Study guide: a nanobody against a nucleotidyl transferase domain protein

The target is the polymerase nucleotidyl transferase domain-containing protein from Candidatus Caldarchaeales.
Target sequence: MGVAEERKIMRKAAIESAVQAVGLIEKILGPVSAVVIGSYARGDFNQWSDVDLLVISPKFTKNPLNRFEQLIEVLKRYPSLEIIPLTPQDFQRQRKLKTPMAEEATRRGVVIRDELNIFS
Starting nanobody, the first current lead, with residues numbered sequentially along the chain: QVQLVESGGGLVQAGGSLRLSCTASGRTFIILAMAWFRQAPGKERDRVSAISRSGGRTWYHDSVKGRFTISRDNAKNTVYLQMNSLKPEDTAVYYCAASGGWHNIEPDEVHYWGQGTQVTVSS

Structure prediction before any mutation:
């Protein structure tokens, strides 16, 4: 098996893990929008890279630390996911300011779910 | 609320090694991205190293790459900084830092600071 095929398998597994994690998140928070960004979206990852997963939900609290507590069972089950939990208002602000994260999410992100119609 | 307690600092000869530890109390450690900062006399507090919540992503300042290793043990709520090949310019107060929302923490993103531990490297 060549390096290119191994990387395709790794990327597919990362995306499938993100899909599974989003499924669990939906059971906790209801409808969400979610997109993979960072090295796995760009394709320049390695075996030690975390999968960056932007998750947007109106159910996230205002205090970001509490958002991770809302997702603690997801974080335990998927330790290689770096979840970026935003409210729709947080993401709208990021997009208006054209932050690197928002630009990456809209231009190069791998959309896992978009129940909030943010990326369409 | 999270409290951070550093240990492992001290005086060491150039070329020596120290291992710093930072134990978090309070909230679940797994939700914290962790970093080490240092501040030499008369200088600003600089980021030395950072580690993601999972431990899968690390960052090092160029001046310490290859010499320092950050790691975490989520079962013990502890982050470590292994410092090898120490130089006099590594002399500083070292601070443990944590954030609930980010990996690769920047100073203005830090939610919790430790009290600091002195590292002194003599020539």
Every structure here is a model's prediction, and the effect of each swap is inferred from that model's score for the interface; nothing has been measured.

1. Q: What does the swap S52G do in CDR2, one of the nanobody's three binding loops?
A: S52G is predicted to be tolerated, scoring about level with the starting design, which stays the current lead. In that lead, the binder's S52 hydrogen-bonds to the target's D50, a loop residue. Glycine has no side chain to do this, and G52 keeps no lasting contact with the target. The serine's bond probably adds little in this pose.

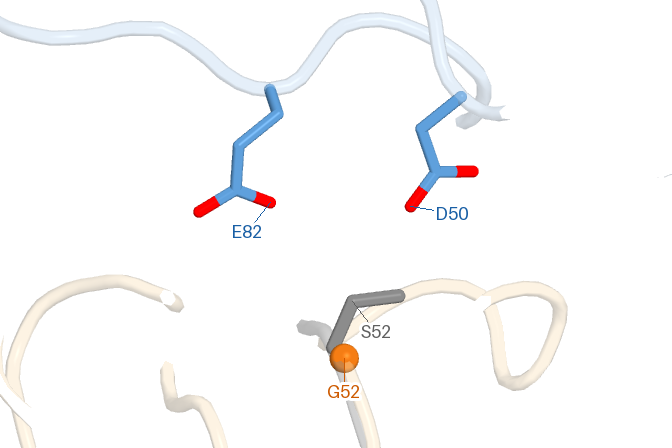
Close-up of S52G, with the old side chain in gray, the new one in orange and the target's D50 and E82 in blue. In every panel, a dashed line is a polar contact in that particular model; the text follows the consensus of the predictions, so the two can differ.

2. Q: How does I31G in CDR1 compare with the current lead?
A: This variant is inferior by the score, so I31 stays. The binder's isoleucine rests against F68, E69 and L75 on the target's helices. With glycine, the model no longer places the complex with confidence, so no new contacts can be read. A likely reason is that glycine offers no side chain to cover this partly greasy surface.

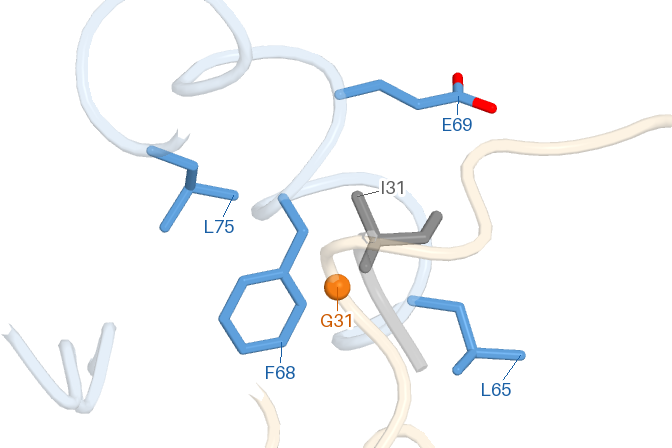
Close-up of I31G with the target's L65, F68, E69 and L75.

3. Q: What happens when the arginine near the end of CDR2 becomes tyrosine, R57Y?
A: The variant is a poorer predicted binder, and the current lead is unchanged. R57 forms a salt bridge with the target's D52, and its side chain also lies against D50 and hydrogen-bonds to that residue's backbone. The model gives no trustworthy placement for Y57. Tyrosine is uncharged, so it can't replace the salt bridge, which may well be the main loss.

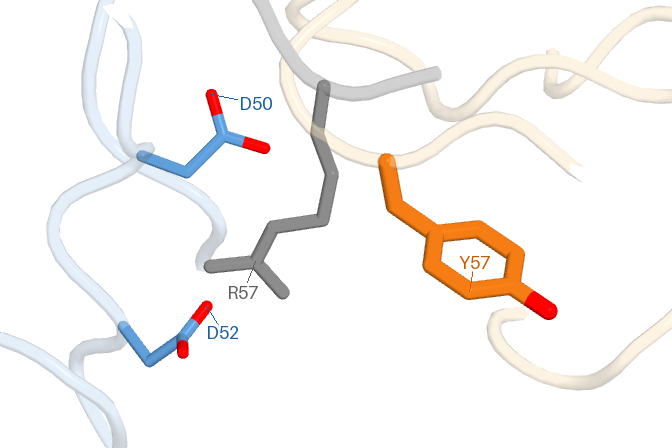
Close-up of R57Y with the target's D50 and D52.

4. Q: And R53V, also in CDR2?
A: R53V is predicted to be damaging, and R53 is kept. In the current lead this arginine pairs its charge with the target's E82, bonds to E82 through its own backbone as well, and touches L75. The variant's pose is too uncertain to interpret. Valine is shorter and neutral, so it presumably gives up the attraction to the acidic E82.

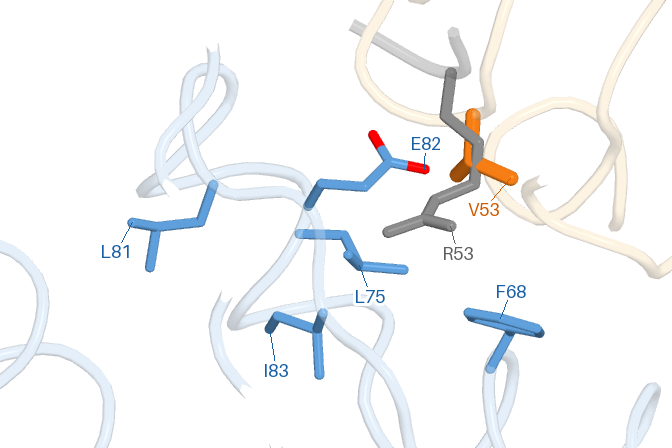
Close-up of R53V with the target's F68, L75, L81, E82 and I83.

5. Q: Does L32R, at the end of CDR1, help or hurt?
A: By the score it is inferior, and the lead keeps its leucine. L32 makes only slight contact with the target's L65, and the predicted complex with R32 is not reliable enough to show what replaces it. One plausible reason is that a large charged side chain suits the neighborhood of a greasy leucine poorly.

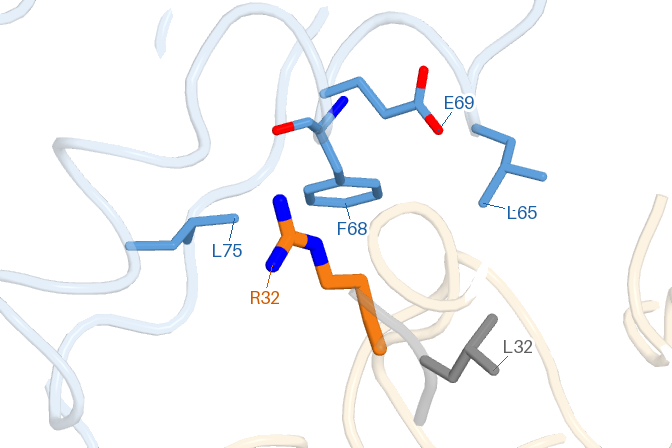
Close-up of L32R, the variant laid onto the earlier design's pose, with the target's L65, F68, E69 and L75.

6. Q: How does H103Y in CDR3 fare?
A: As a predicted binder it is poorer than the current lead, which carries on with H103. The histidine only grazes the target's D52, and the model is unsure where the tyrosine variant sits. So slight a contact doesn't explain the drop, and the cause stays open.

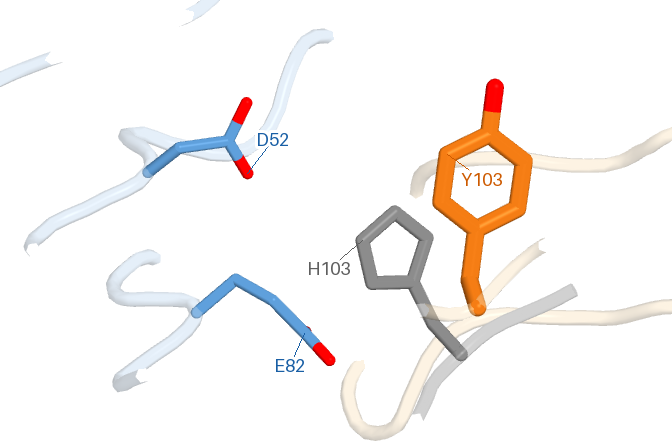
Close-up of H103Y with the target's D52 and E82.

7. Q: What does G56S in CDR2 change?
A: Very little: the swap is predicted to be tolerated, with no clear gain, and G56 remains in the lead. The glycine lies loosely near the target's W48, S49 and D50. S56 hydrogen-bonds to D50 and to the backbone of W48, while the neighboring R57 no longer rests against D50. The gains and the loss may roughly cancel.

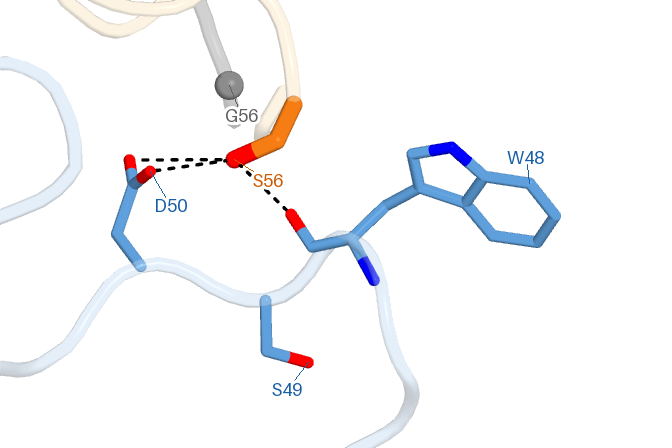
Close-up of G56S with the target's W48, S49 and D50.

8. Q: What is the effect of I30W in CDR1?
A: The variant is predicted to be damaging, so the starting design is still the current lead. I30 sits against K76 on a target helix. No dependable pose emerges for W30. Tryptophan is much bulkier than isoleucine, and it may simply not fit here.

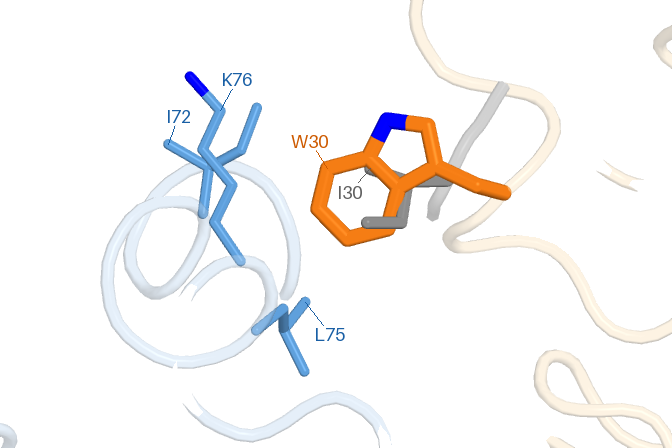
Close-up of I30W with the target's I72, L75 and K76.

9. Q: How does I31T, a swap to a smaller and more polar residue in CDR1, compare?
A: I31T is superior by the score and becomes the current lead. T31 touches the target's F68, E69 and I72, where I31 met F68, E69 and L75. The whole pose also shifts: R27 now hydrogen-bonds to the backbone of L65, I30 reaches L75 and W102 reaches I84, while Y112 leaves L65. Threonine's smaller size may permit this arrangement, though the shift makes it hard to single out one contact.

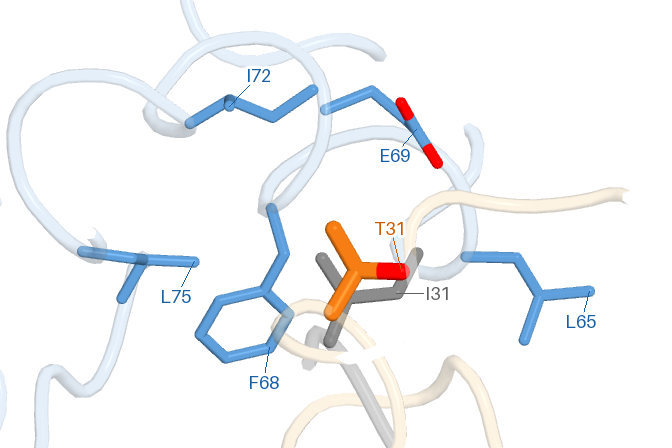
Close-up of I31T with the target's L65, F68, E69, I72 and L75.

10. Q: In the lead carrying T31, what does R53K do?
A: It is a far poorer predicted binder, and R53 stays. After the shift in pose, this arginine lies against the target's F68. The model can't settle K53 with any confidence. Lysine has the same charge, so charge alone doesn't account for the arginine's value; its broader, flatter end group may suit an aromatic neighbor better.

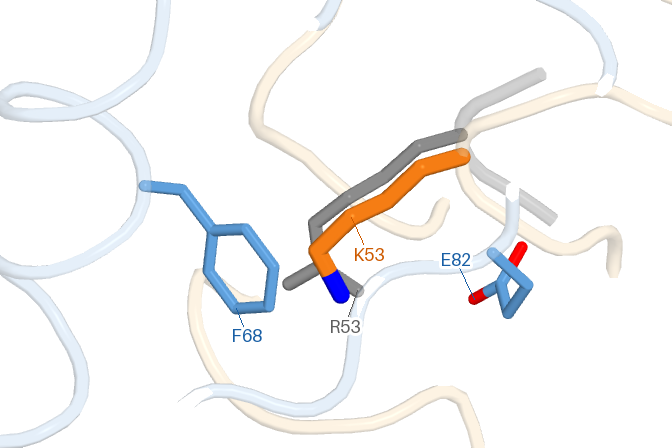
Close-up of R53K with the target's F68 and E82.

11. Q: What about P107S, in CDR3?
A: The swap is predicted to be advantageous, and the current lead now carries T31 and S107. Neither P107 nor S107 has a lasting contact with the target. The one recorded gain is elsewhere, where T31 hydrogen-bonds to the target's E69. Any benefit is therefore probably indirect, perhaps through the shape of the loop, and the contacts don't show how.

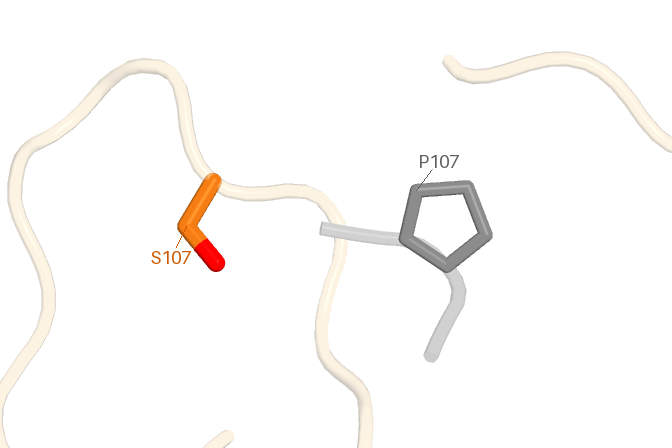
Close-up of P107S, the old binder laid onto the new pose, with no target residue close enough to be drawn.

12. Q: What follows from T31I, which puts the original isoleucine back in the lead with S107?
A: T31I is far inferior by the score, so T31 is kept. The threonine touches F68, E69 and I72 and hydrogen-bonds to E69; I31 meets only I72 and L75. W102 also loses F68, I84 and P85, despite new contacts from S52 to D50 and from H103 to I84. Isoleucine's side chain can't form hydrogen bonds, which probably counts against it beside E69.

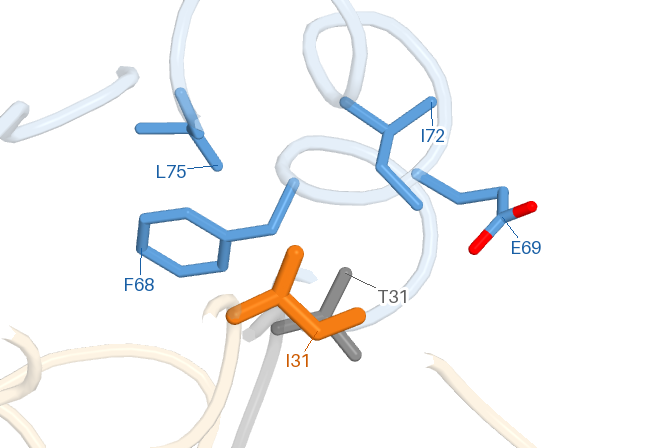
Close-up of T31I with the target's F68, E69, I72 and L75.

13. Q: Can asparagine stand in for arginine in CDR2, as R57N?
A: Not according to the model: the variant is a far poorer predicted binder, and R57 remains. The arginine's salt bridge with the target's D52 disappears, and N57 rests against D50 instead. S52 gains a hydrogen bond to D50, but this doesn't rescue the score. Asparagine is polar but neutral, so the missing charge is the likeliest reason.

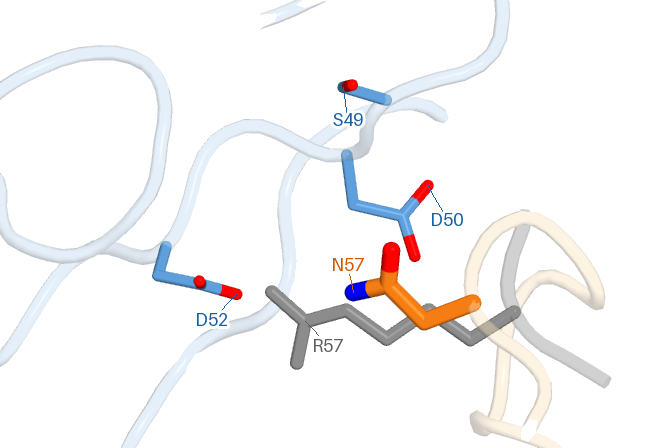
Close-up of R57N with the target's S49, D50 and D52.

14. Q: How does the lead respond to T31H in CDR1?
A: The swap is predicted to be severely damaging, and the lead keeps T31. The threonine's contacts with F68, E69 and I72, including its hydrogen bond to E69, have no readable replacement, because the variant's pose is uncertain. Histidine is polar too, so its larger ring may be what fits badly.

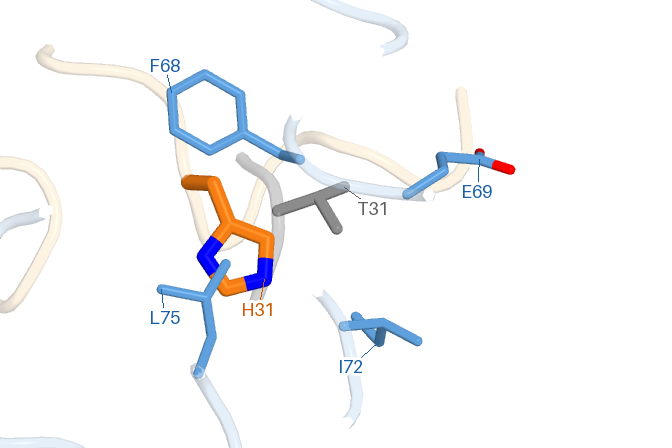
Close-up of T31H with the target's F68, E69, I72 and L75.

15. Q: What does H111Q do near the end of CDR3?
A: It is much inferior by the score, leaving H111 in the lead. Both the histidine and the glutamine rest against the target's L65. The only recorded loss is a hydrogen bond from the backbone of S54 to E82. Glutamine lacks histidine's aromatic ring, which may matter against leucine, but the contacts explain so large a drop only in part.

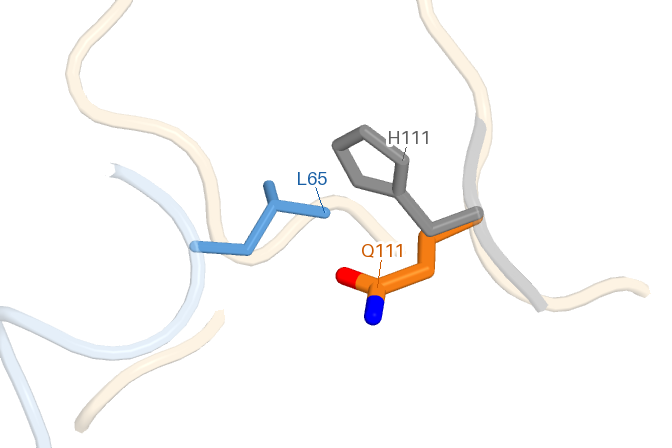
Close-up of H111Q with the target's L65.

16. Q: And S52N, in CDR2?
A: S52N is a better predicted binder and becomes the current lead, joining T31 and S107. S52 hydrogen-bonds to the target's E82, whereas N52 does so to both D50 and E82. W102 gains a hydrogen bond to E82, while S54 loses its backbone and side-chain bonds to that residue. Asparagine's longer polar side chain probably helps it engage both acids.

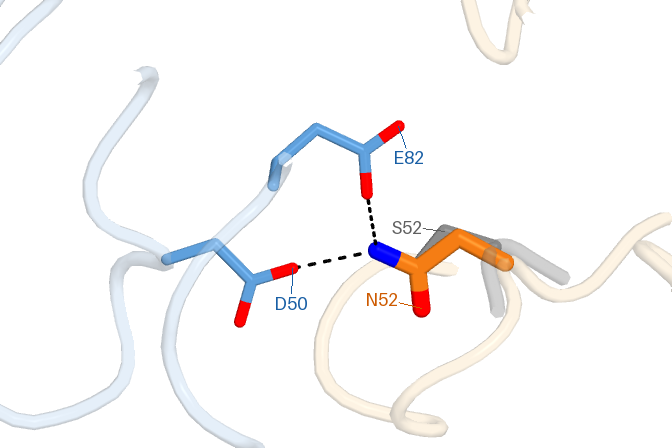
Close-up of S52N with the target's D50 and E82.

The best design overall carries I31T, P107S and S52N, and is predicted to be far better than the starting one, with moderate confidence in its interface.
Best design: QVQLVESGGGLVQAGGSLRLSCTASGRTFITLAMAWFRQAPGKERDRVSAINRSGGRTWYHDSVKGRFTISRDNAKNTVYLQMNSLKPEDTAVYYCAASGGWHNIESDEVHYWGQGTQVTVSS

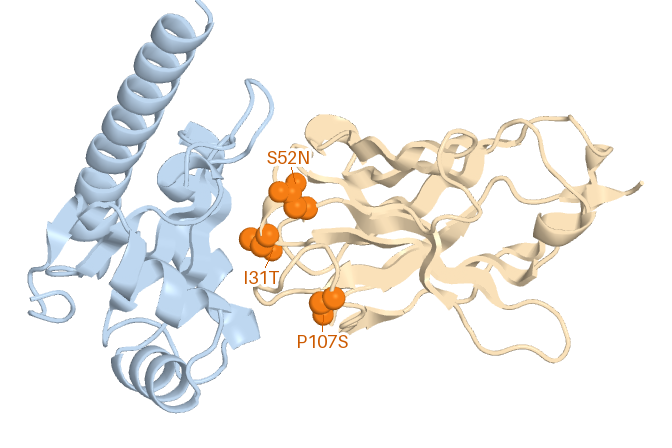
The whole final complex, with the target in pale blue, the binder in pale orange and the side chains that differ from the start as orange spheres.

What this target wants from a binder

The predictions favor a binder that answers the target's acidic residues with charge and hydrogen bonds, and its greasy helix surface with well-fitted side chains.

In CDR2, they favor arginine at 57, facing D52; both neutral replacements score worse. Arginine is also favored at 53, where it lies against F68 in the best design, and neither valine nor lysine replaces it. Position 52 suits asparagine, which bonds to D50 and E82, though glycine is tolerated there in the starting design.

In CDR1, position 31 favors threonine, small and able to hydrogen-bond to E69. Glycine, histidine and isoleucine all score worse than the threonine lead or, for glycine, than the starting design. Isoleucine at 30, against L75 and K76, is preferred to tryptophan.

In CDR3, histidine at 111 against L65 is preferred to glutamine. W102 meets F68, E82 and I84, which suggests a useful aromatic anchor, but no swap tests it. Serine at 107 helps without touching the target, for reasons that remain unclear.

The predictions advise against removing the charge at 57, adding bulk at 30 or 31, or placing a charge at 32. Matching charge or polarity alone is not enough, as R53K and T31H show.